# Fitting an antibody to a helix and loop of an OmpA-like domain

One aspartate stood out at this site. It sat at the start of a helix, just beyond a loop, with its negative charge within reach of both antibody chains. It belonged to our target, an OmpA-like domain-containing protein from Mycolicibacterium diernhoferi. All structures and effects described here came from a prediction model, not from measurement, and real binding may differ.

The target: MIAELVKELKACPQARVSITGHTDDTVADAAGIELSARQAKAVADAFIRQGVSADRVTSSGAGATEPIAGNDTEAGRAQNRRVEITVS

The starting antibody Fv: VH: EVQLLESGGGVVQPGGSLRLSCAASGFTFSNYAMNWVRQAPGRGLEWVSAISANGGNTYYADSVKGRFTISRDNSKNTLYLQMNSLRAEDTAVYYCAKVNYEDKRYSTDGPFDYWGQGTLVTVSS VL: DIVMTQSPLSLPVTPGEPASISCRSSQSVLTVGGTSFLDWYLQKPGQSPQLLIYLASKRFSGVPDRFSGSGSGTDFTLKISRVEAEDVGVYYCMQLFLRPLTFGQGTRLEIK

Backbone model:
């Protein structure tokens, strides 16, 4: 998965990758922002290790502030626990 | 100086409603998340609810979820707690608490650097 | 929920002597980044709580240096190097790692 995105990024030198980590709402914000930022950073480092220039890779943690599903069920919480990768 | 003043407490029957207010001054209210914490008479502290600085994120303890609504009006420097379907176990002093974390832009819950003086809610049949 | 357990629950001390309060969490409140999300609060008689220590060991502004926090993960300690009369009250630890935020039962510090 990362290797395929790296091939796309090398084929398009102007493209950039943005990586955002997310938690569900059971993690309090201070811990969640730190944890999700570290998760995103680890993914960003994997892109860089595979040859993507560091100035083309950004990462951040959003904690629980950007849910994509309801947090009232475990199924929704599982969807919110994610790392999003956006190529632009 | 930071000041937080709760009001709106009183005696209410089970099933009743109350709306608590917390008037804030001495800081830029809209920059800080706010929480409600309660203390039953002779008991310890219990976290109740949190709201982000812009009001976009809210969180509740399971014991109050669906019955209480936290809100804020940043133009009036005021935090609110609407309490519906009150039960005897909701009897407590309710404190509003200001969040202060080193990166305050992204924290909704604790640490709590300033607390109000509290307002008593008594739910009695 | 993370359960916070304090000991002792009652702590009589002589002024000028040290005091130590223990707080244990039912699971770790330490992130992989090395931060422990644990606060200490003091509630003096007739007053609302006040922040003493945050992130396990950082003193809040204006808190005297006789107060110190230590510990990591699951075991935390608040120490007062020399107890003064104004230190009387109930001390609470609180974890802010998972929602709901949870407090210990409190430790009542009294002058004997």
């Amino acid at each position: 998965m990362i290797a395929e995105l790296v091939k796309e990024l090398k084929a398009c030198p102007q493209a950039r990758v943005s990586i955002t980590g997310h938690t569900d709402d059971t993690v309090a914000d201070a811990a969640g922002i730190e944890l999700s930022a570290r998760q995103a950073k680890a993914v960003a480092d994997a892109f860089i290790r595979q040859g993507v220039s560091a100035d083309r890779v950004t990462s951040s943690g959003a904690g629980a502030t950007e849910p994509i599903a309801g947090n009232d069920t475990e199924a929704g919480r599982a969807q919110n626990r994610r790392v999003e990768i956006t190529v632009s | 100086e930071v000041q937080l003043l709760e009001s709106g407490g009183g005696v209410v029957q089970p099933g009743g409603s109350l709306r608590l207010s917390c008037a804030a001054s001495g800081f830029t209210f809209s920059n800080y998340a706010m929480n409600w914490v309660r203390q039953a008479p002779g008991r310890g502290l219990e976290w109740v609810s949190a709201i982000s600085a812009n009001g976009g994120n809210t969180y509740y303890a399971d014991s109050v979820k669906g019955r209480f609504t936290i809100s804020r009006d940043n133009s009036k420097n005021t935090l609110y707690l609407q309490m519906n379907s009150l039960r005897a176990e909701d009897t407590a002093v309710y404190y509003c608490a200001k969040v202060n974390y080193e990166d305050k832009r992204y924290s909704t819950d604790g640490p709590f650097d300033y607390w109000g003086q509290g307002t008593l809610v008594t739910v009695s049949s | 929920d993370i359960v916070m357990t304090q000991s002792p629950l009652s702590l009589p001390v002589t002024p000028g002597e040290p005091a130590s309060i223990s707080c244990r969490s039912s699971q770790s409140v330490l992130t992989v980044g090395g931060t422990s999300f644990l606060d200490w609060y003091l509630q003096k008689p007739g007053q609302s709580p006040q922040l003493l220590i945050y992130l396990a060991s950082k003193r809040f502004s204006g808190v005297p240096d006789r107060f110190s926090g230590s510990g990591s993960g699951t075991d935390f300690t608040l120490k007062i190097s020399r107890v003064e009369a104004e230190d009387v009250g109930v001390y609470y630890c609180m974890q802010l790692f998972l929602r709901p935020l949870t407090f210990g039962q409190g430790t009542r510090l009294e002058i004997k």

Numbering runs sequentially along each chain, and antibody residues are always labelled heavy or light.

That aspartate was Asp29. At the start, it formed a salt bridge with light Arg99 and hydrogen bonds with heavy Thr108 and heavy Asp109. CDR-L3 followed the target's loop from Asp25 to Ala28, while CDR-L1 lay against the helix, from Ala30 to Leu35. At each step, a script mutated the best design so far, which I will call the incumbent.

## 1. Light position 96

Light Leu96→Phe was predicted to improve binding, and became the incumbent. In CDR-L3, the leucine had only grazed target Ala28, whereas the phenylalanine packed against Ala30. An alanine leaves room for a broad ring, which probably explains the gain. Meanwhile, a hydrogen bond to target Glu34 passed from light Thr35 to the backbone of light Gly33.

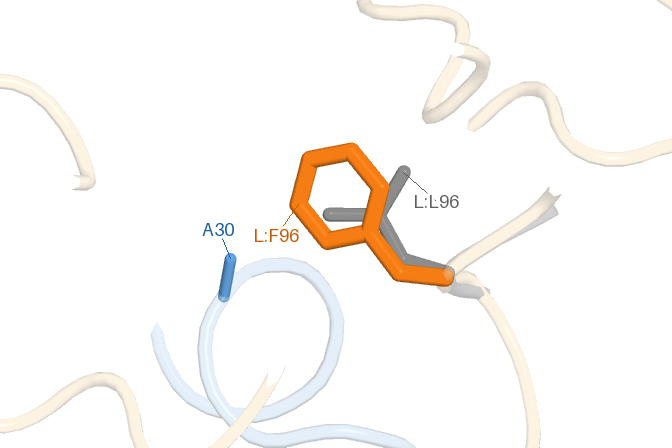
Light Leu96→Phe beside target Ala30, with the old side chain in gray, the new one in orange and target residues in blue. Only one of the repeated predictions is pictured each time, with dashes for its possible hydrogen bonds; only those that persist from model to model count as bonds in the text.

## 2. Light position 97

With light Phe97→Tyr, predicted affinity was essentially unchanged, so the incumbent stayed. Both rings packed on target Ala31, and both residues made a backbone-to-backbone hydrogen bond with Ala28. Tyrosine also reached target Leu35, to no evident benefit.

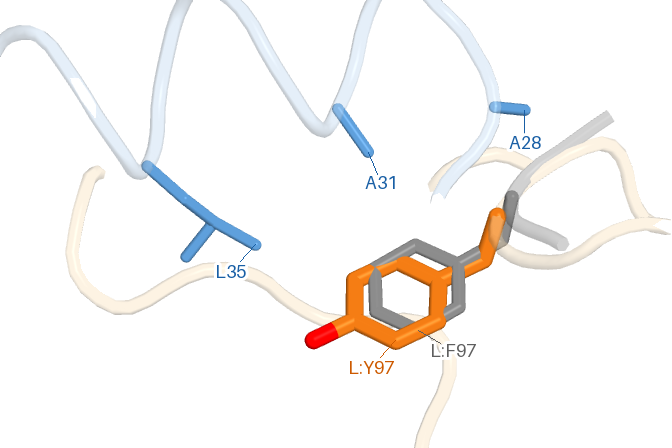
Light Phe97→Tyr with target Ala28, Ala31 and Leu35.

## 3. Light positions 37, 96, 97 and 98

Light Phe37→Leu + Phe96→Arg + Phe97→Tyr + Leu98→Val was predicted to impair binding severely, and was dropped. The model could not place this variant reliably. The original residues had covered target Val27, Ala30 and Ala31. Removing two rings and bringing a charge to that nonpolar patch may have been too much, though no single mutation could be blamed.

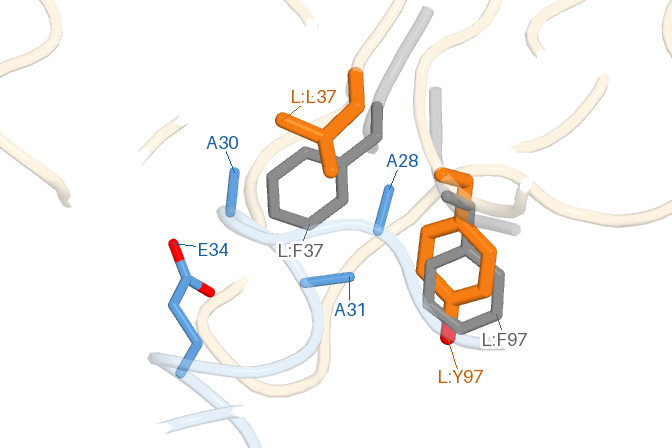
Light Phe97→Tyr and Phe37→Leu with target Ala28, Ala30, Ala31 and Glu34.

## 4. Light position 97

Light Phe97→Gly left predicted affinity far lower, and the incumbent stood. No dependable arrangement of the complex emerged. Glycine could in principle keep the backbone bond to target Ala28, but it offers nothing to pack on Ala31 and makes a loop more flexible. Since tyrosine had been tolerated, the ring itself seemed to matter.

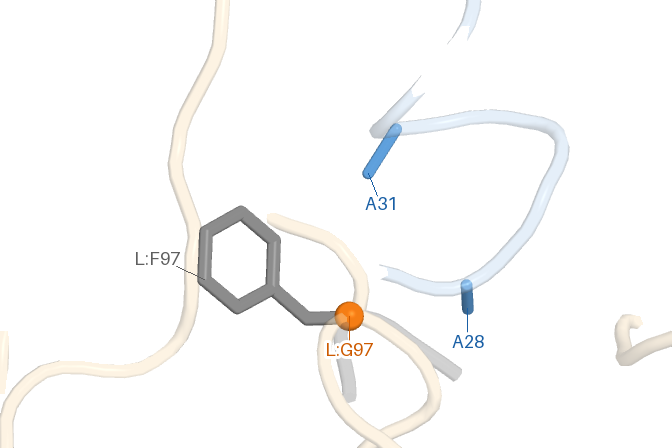
Light Phe97→Gly with target Ala28 and Ala31.

## 5. Heavy positions 52, 104 and 109, light position 35

For heavy Ser52→Arg + Lys104→Tyr + Asp109→Leu + light Thr35→Tyr, predicted affinity fell sharply, and the set was discarded. Its position on the target was uncertain. Heavy Ser52 and Lys104 had made no lasting contact, and light Thr35 had only brushed target Glu34. Heavy Asp109, in CDR-H3, had packed on target Ala28 and hydrogen-bonded to the backbone of Asp29. A leucine side chain cannot make that bond, which made it a suspect, but only one of four.

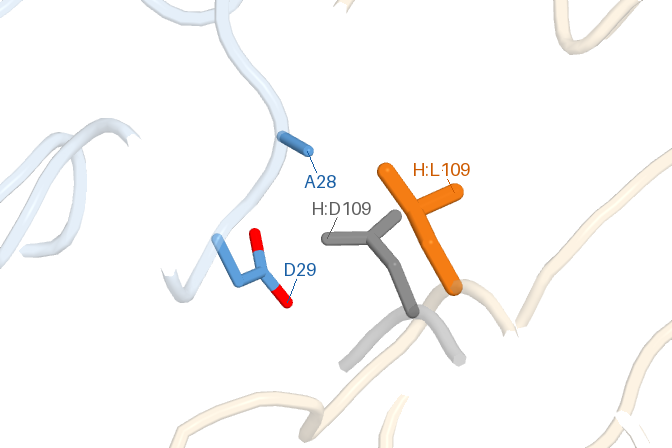
Heavy Asp109→Leu with target Ala28 and Asp29.

## 6. Light positions 60 and 98

Light Phe60→Ala + Leu98→Ile was predicted to impair binding and was not kept. Light position 60, in CDR-L2, had no steady contact either way, and the isoleucine packed on target Val27 as the leucine had. The backbone bond from light Gly33 to target Glu34 disappeared, but the contacts did not reveal which mutation was responsible.

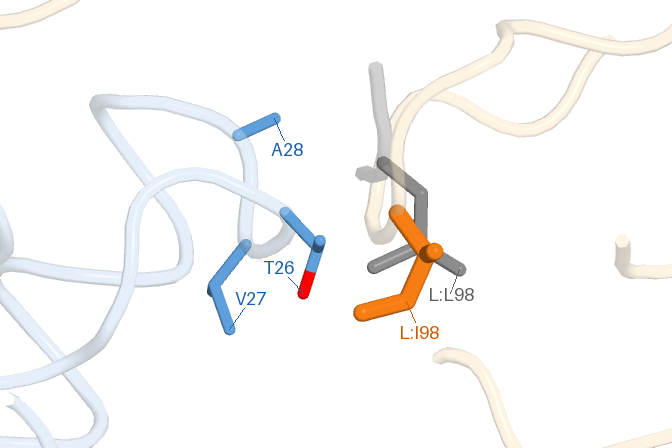
Light Leu98→Ile with target Thr26, Val27 and Ala28.

## 7. Heavy positions 101 and 106

Predicted affinity was lower with heavy Tyr101→Trp + Tyr106→His, so the incumbent remained. In CDR-H3, the tryptophan kept the tyrosine's packing on target Ala30. The histidine only skimmed Asp29 and Ile33, where heavy Tyr106 had packed on Ile33. That lost packing may have contributed, although the bulkier tryptophan could equally have been the cost.

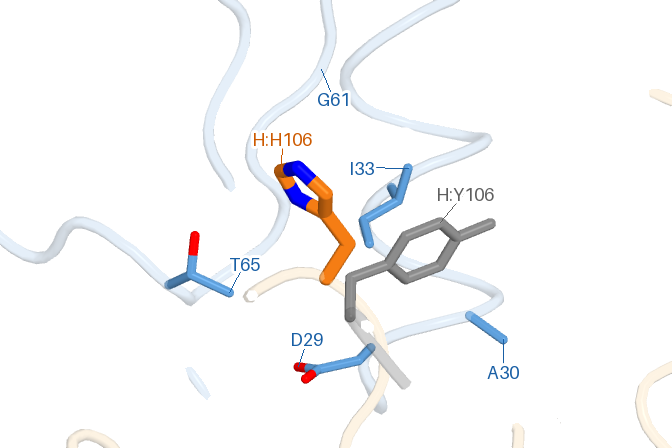
Heavy Tyr106→His with target Asp29, Ala30, Ile33, Gly61 and Thr65.

## 8. Heavy position 106, light position 31

Heavy Tyr106→Arg + light Thr31→Leu was predicted to improve binding, giving a new incumbent. The arginine left target Ile33 and merely grazed Asp29, so packing on Ile33 was apparently dispensable. In CDR-L1, the threonine had packed on target Ala31, Glu34 and Leu35, with a hydrogen bond to Glu34. The leucine gave up that bond and packed on Glu34, Leu35 and Arg38, plausibly because long charged side chains also offer nonpolar stems.

The backbone of light Val32 gained a bond to target Arg38, while light Gly33 lost its bond to Glu34. Credit belonged to the pair of mutations.

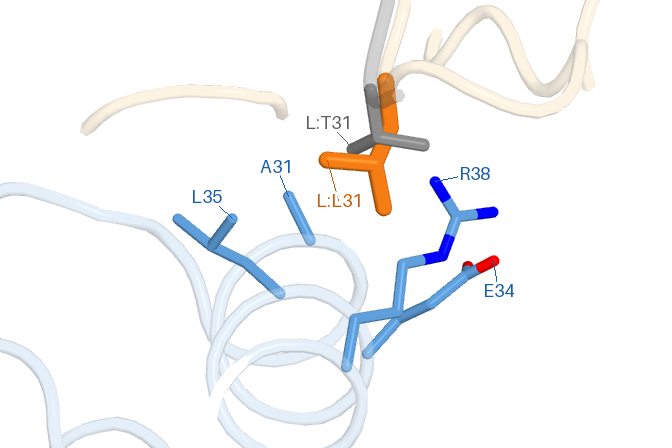
Light Thr31→Leu with target Ala31, Glu34, Leu35 and Arg38.

## 9. Light position 31

Light Leu31→Asp gave lower predicted affinity, and the leucine was retained. The aspartate packed only on target Ala31, abandoning Glu34, Leu35 and Arg38. Light Val32 took over some of that packing, but light Phe96 lost its contact with target Ala30. A short acid probably suited neither the greasy Leu35 nor the like-charged Glu34.

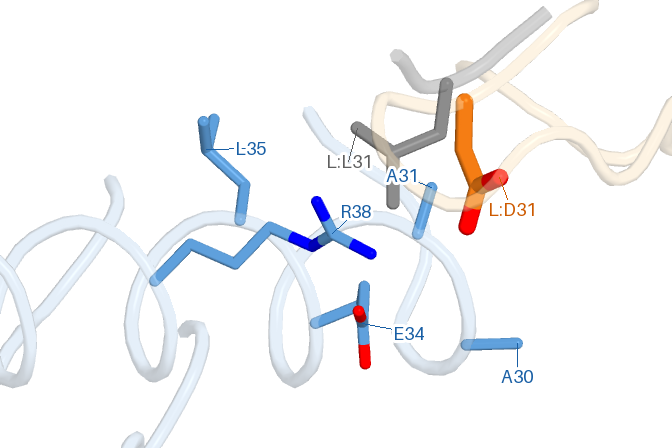
Light Leu31→Asp with target Ala30, Ala31, Glu34, Leu35 and Arg38.

## 10. Light positions 97 and 98

Light Phe97→Tyr + Leu98→Ile was predicted to impair binding greatly, and was set aside. The model no longer settled on a placement. These CDR-L3 neighbours had held target Val27, Ala28 and Ala31. Tyrosine alone had been neutral in an earlier incumbent, and isoleucine had appeared in a smaller loss. Perhaps branching close to the backbone strained this loop when the adjacent residue also changed.

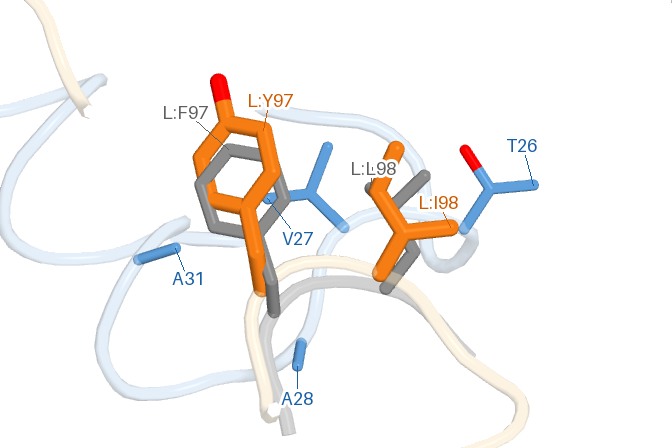
Light Phe97→Tyr and Leu98→Ile with target Thr26, Val27, Ala28 and Ala31.

## 11. Heavy position 104, light position 37

Heavy Lys104→Tyr + light Phe37→Tyr raised predicted affinity, and both were carried forward. Heavy position 104 still made no steady contact. In CDR-L1, light Tyr37 preserved the ring's packing on target Ala30 and Ala31 and added a hydrogen bond to Glu34. A hydroxyl meeting an acid at the edge of a nonpolar patch was the likeliest explanation, though it was not tested alone.

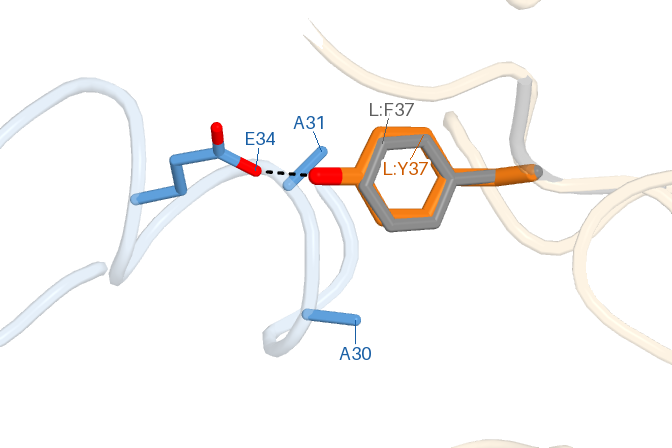
Light Phe37→Tyr with target Ala30, Ala31 and Glu34.

## 12. Heavy positions 57 and 107, light positions 97 and 101

Heavy Asn57→Gly + Ser107→Thr + light Phe97→Tyr + Leu101→Ile had far lower predicted affinity, leaving the incumbent in place. No trustworthy complex was found. Heavy Asn57, in CDR-H2, had packed on target Thr65 and bonded to its backbone, using a side chain that glycine lacks. Heavy Ser107 and light Leu101 had been only marginal contacts, while light Phe97 had held target Ala28 and Ala31. The cause could not be isolated.

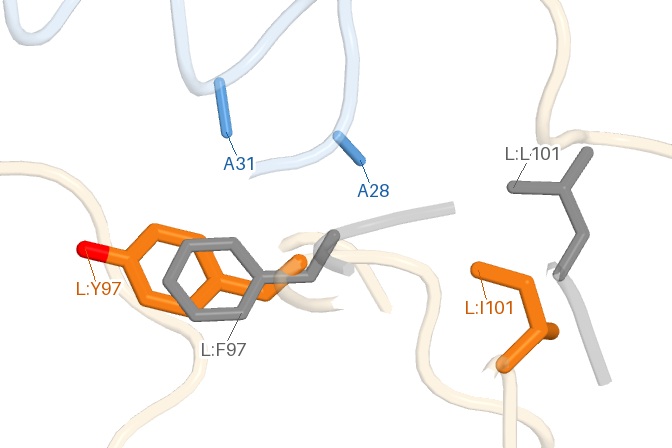
Light Phe97→Tyr and Leu101→Ile with target Ala28 and Ala31.

## 13. Heavy positions 107 and 109

Heavy Ser107→Lys + Asp109→Arg was predicted to impair binding drastically, and was rejected. Positive charges near target Asp29 might look attractive, especially as heavy Asp109 sat close to that like charge. Yet the variant could not be placed with any assurance. The aspartate's bond to the target backbone may have mattered more than the repulsion, or two long side chains may not have fitted.

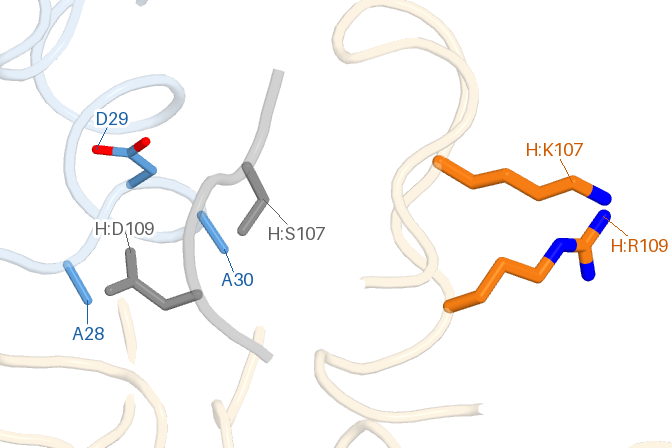
Heavy Asp109→Arg and Ser107→Lys, laid onto the earlier design's pose, with target Ala28, Asp29 and Ala30.

## 14. Heavy positions 107 and 111, light positions 58 and 98

With heavy Ser107→Ala + Pro111→Ser + light Lys58→Asn + Leu98→Trp, predicted affinity was higher, and this became the incumbent. The alanine packed on target Asp29, which the serine had only brushed. The tryptophan offered target Val27 a broader surface than the leucine had. The other two positions stayed without steady contacts.

The interface also shifted. Heavy Arg105 gained packing on target Ala62, a backbone bond to Thr65 and a salt bridge with Glu66. Heavy Asn57 released target Thr65, and heavy Tyr59 left Asp25. The new anchor plausibly helped, but could not be traced to one mutation.

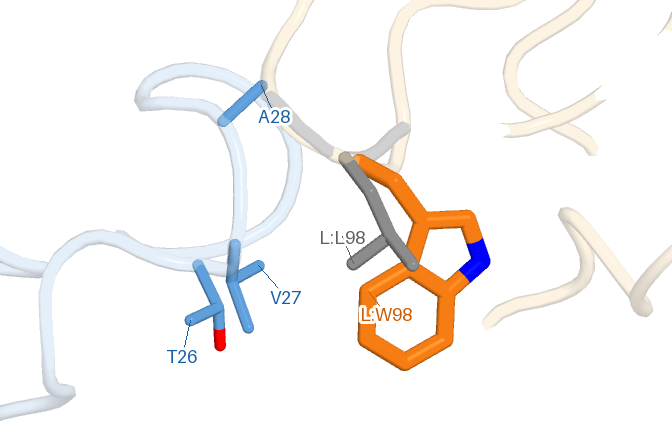
Light Leu98→Trp with target Thr26, Val27 and Ala28.

## 15. Light position 99

Light Arg99→Tyr brought a large drop in predicted affinity, so the arginine stayed. The tyrosine kept the backbone bond with target Thr26 and packed on Ala28. However, it lost the salt bridge to Asp29 and the bonds to the backbones of Asp25 and Val27. Heavy Arg105 also lost its hold, and a regained bond from light Thr35 to target Glu34 did not compensate. Arginine's charge and multiple hydrogen-bond donors appeared well matched to this loop.

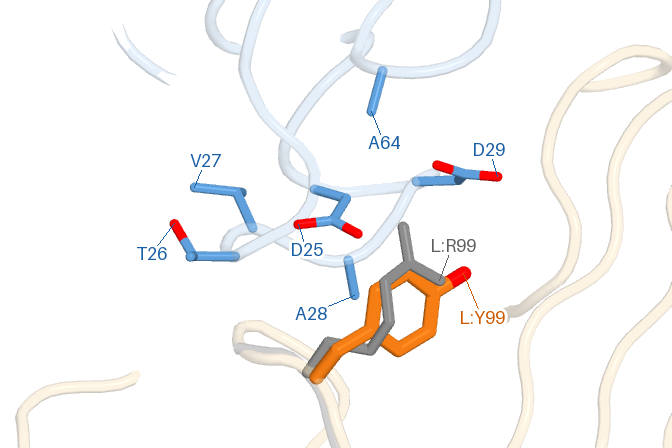
Light Arg99→Tyr with target Asp25, Thr26, Val27, Ala28, Asp29 and Ala64.

## What this target wants

The best design came from step 14, with predicted affinity far higher than at the start and a confidently modelled interface.

Its sequence: VH: EVQLLESGGGVVQPGGSLRLSCAASGFTFSNYAMNWVRQAPGRGLEWVSAISANGGNTYYADSVKGRFTISRDNSKNTLYLQMNSLRAEDTAVYYCAKVNYEDYRRATDGSFDYWGQGTLVTVSS VL: DIVMTQSPLSLPVTPGEPASISCRSSQSVLLVGGTSYLDWYLQKPGQSPQLLIYLASNRFSGVPDRFSGSGSGTDFTLKISRVEAEDVGVYYCMQFFWRPLTFGQGTRLEIK

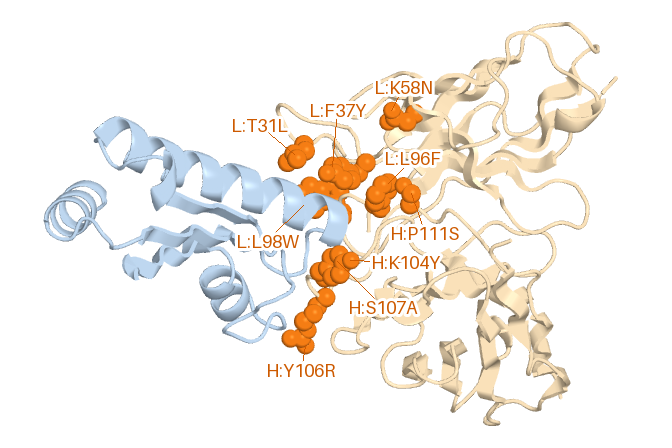
The whole final complex, with the target in pale blue, the antibody in pale orange and side chains that differ from the start as orange spheres.

Around target Asp29, the predictions favored arginine at light 99, hydrogen bonds from heavy Thr108 and Asp109, and a small residue at heavy 107. They favored aromatic rings at light 37, 96, 97 and 98 over target Val27, Ala30 and Ala31. The bond from light Tyr37 to target Glu34 did not persist in the final model, so its packing was the steadier feature. At the edges, they favored leucine at light 31 against target Leu35, and heavy Arg105 reaching target Glu66.

The predictions argued against stripping the ring from light 97, putting an acid at light 31, or trading light Arg99 for a neutral ring. Less certainly, because these mutations came in groups, they disfavored isoleucine or valine at light 98, replacing heavy Asp109, and crowding target Asp29 with more long, positive side chains.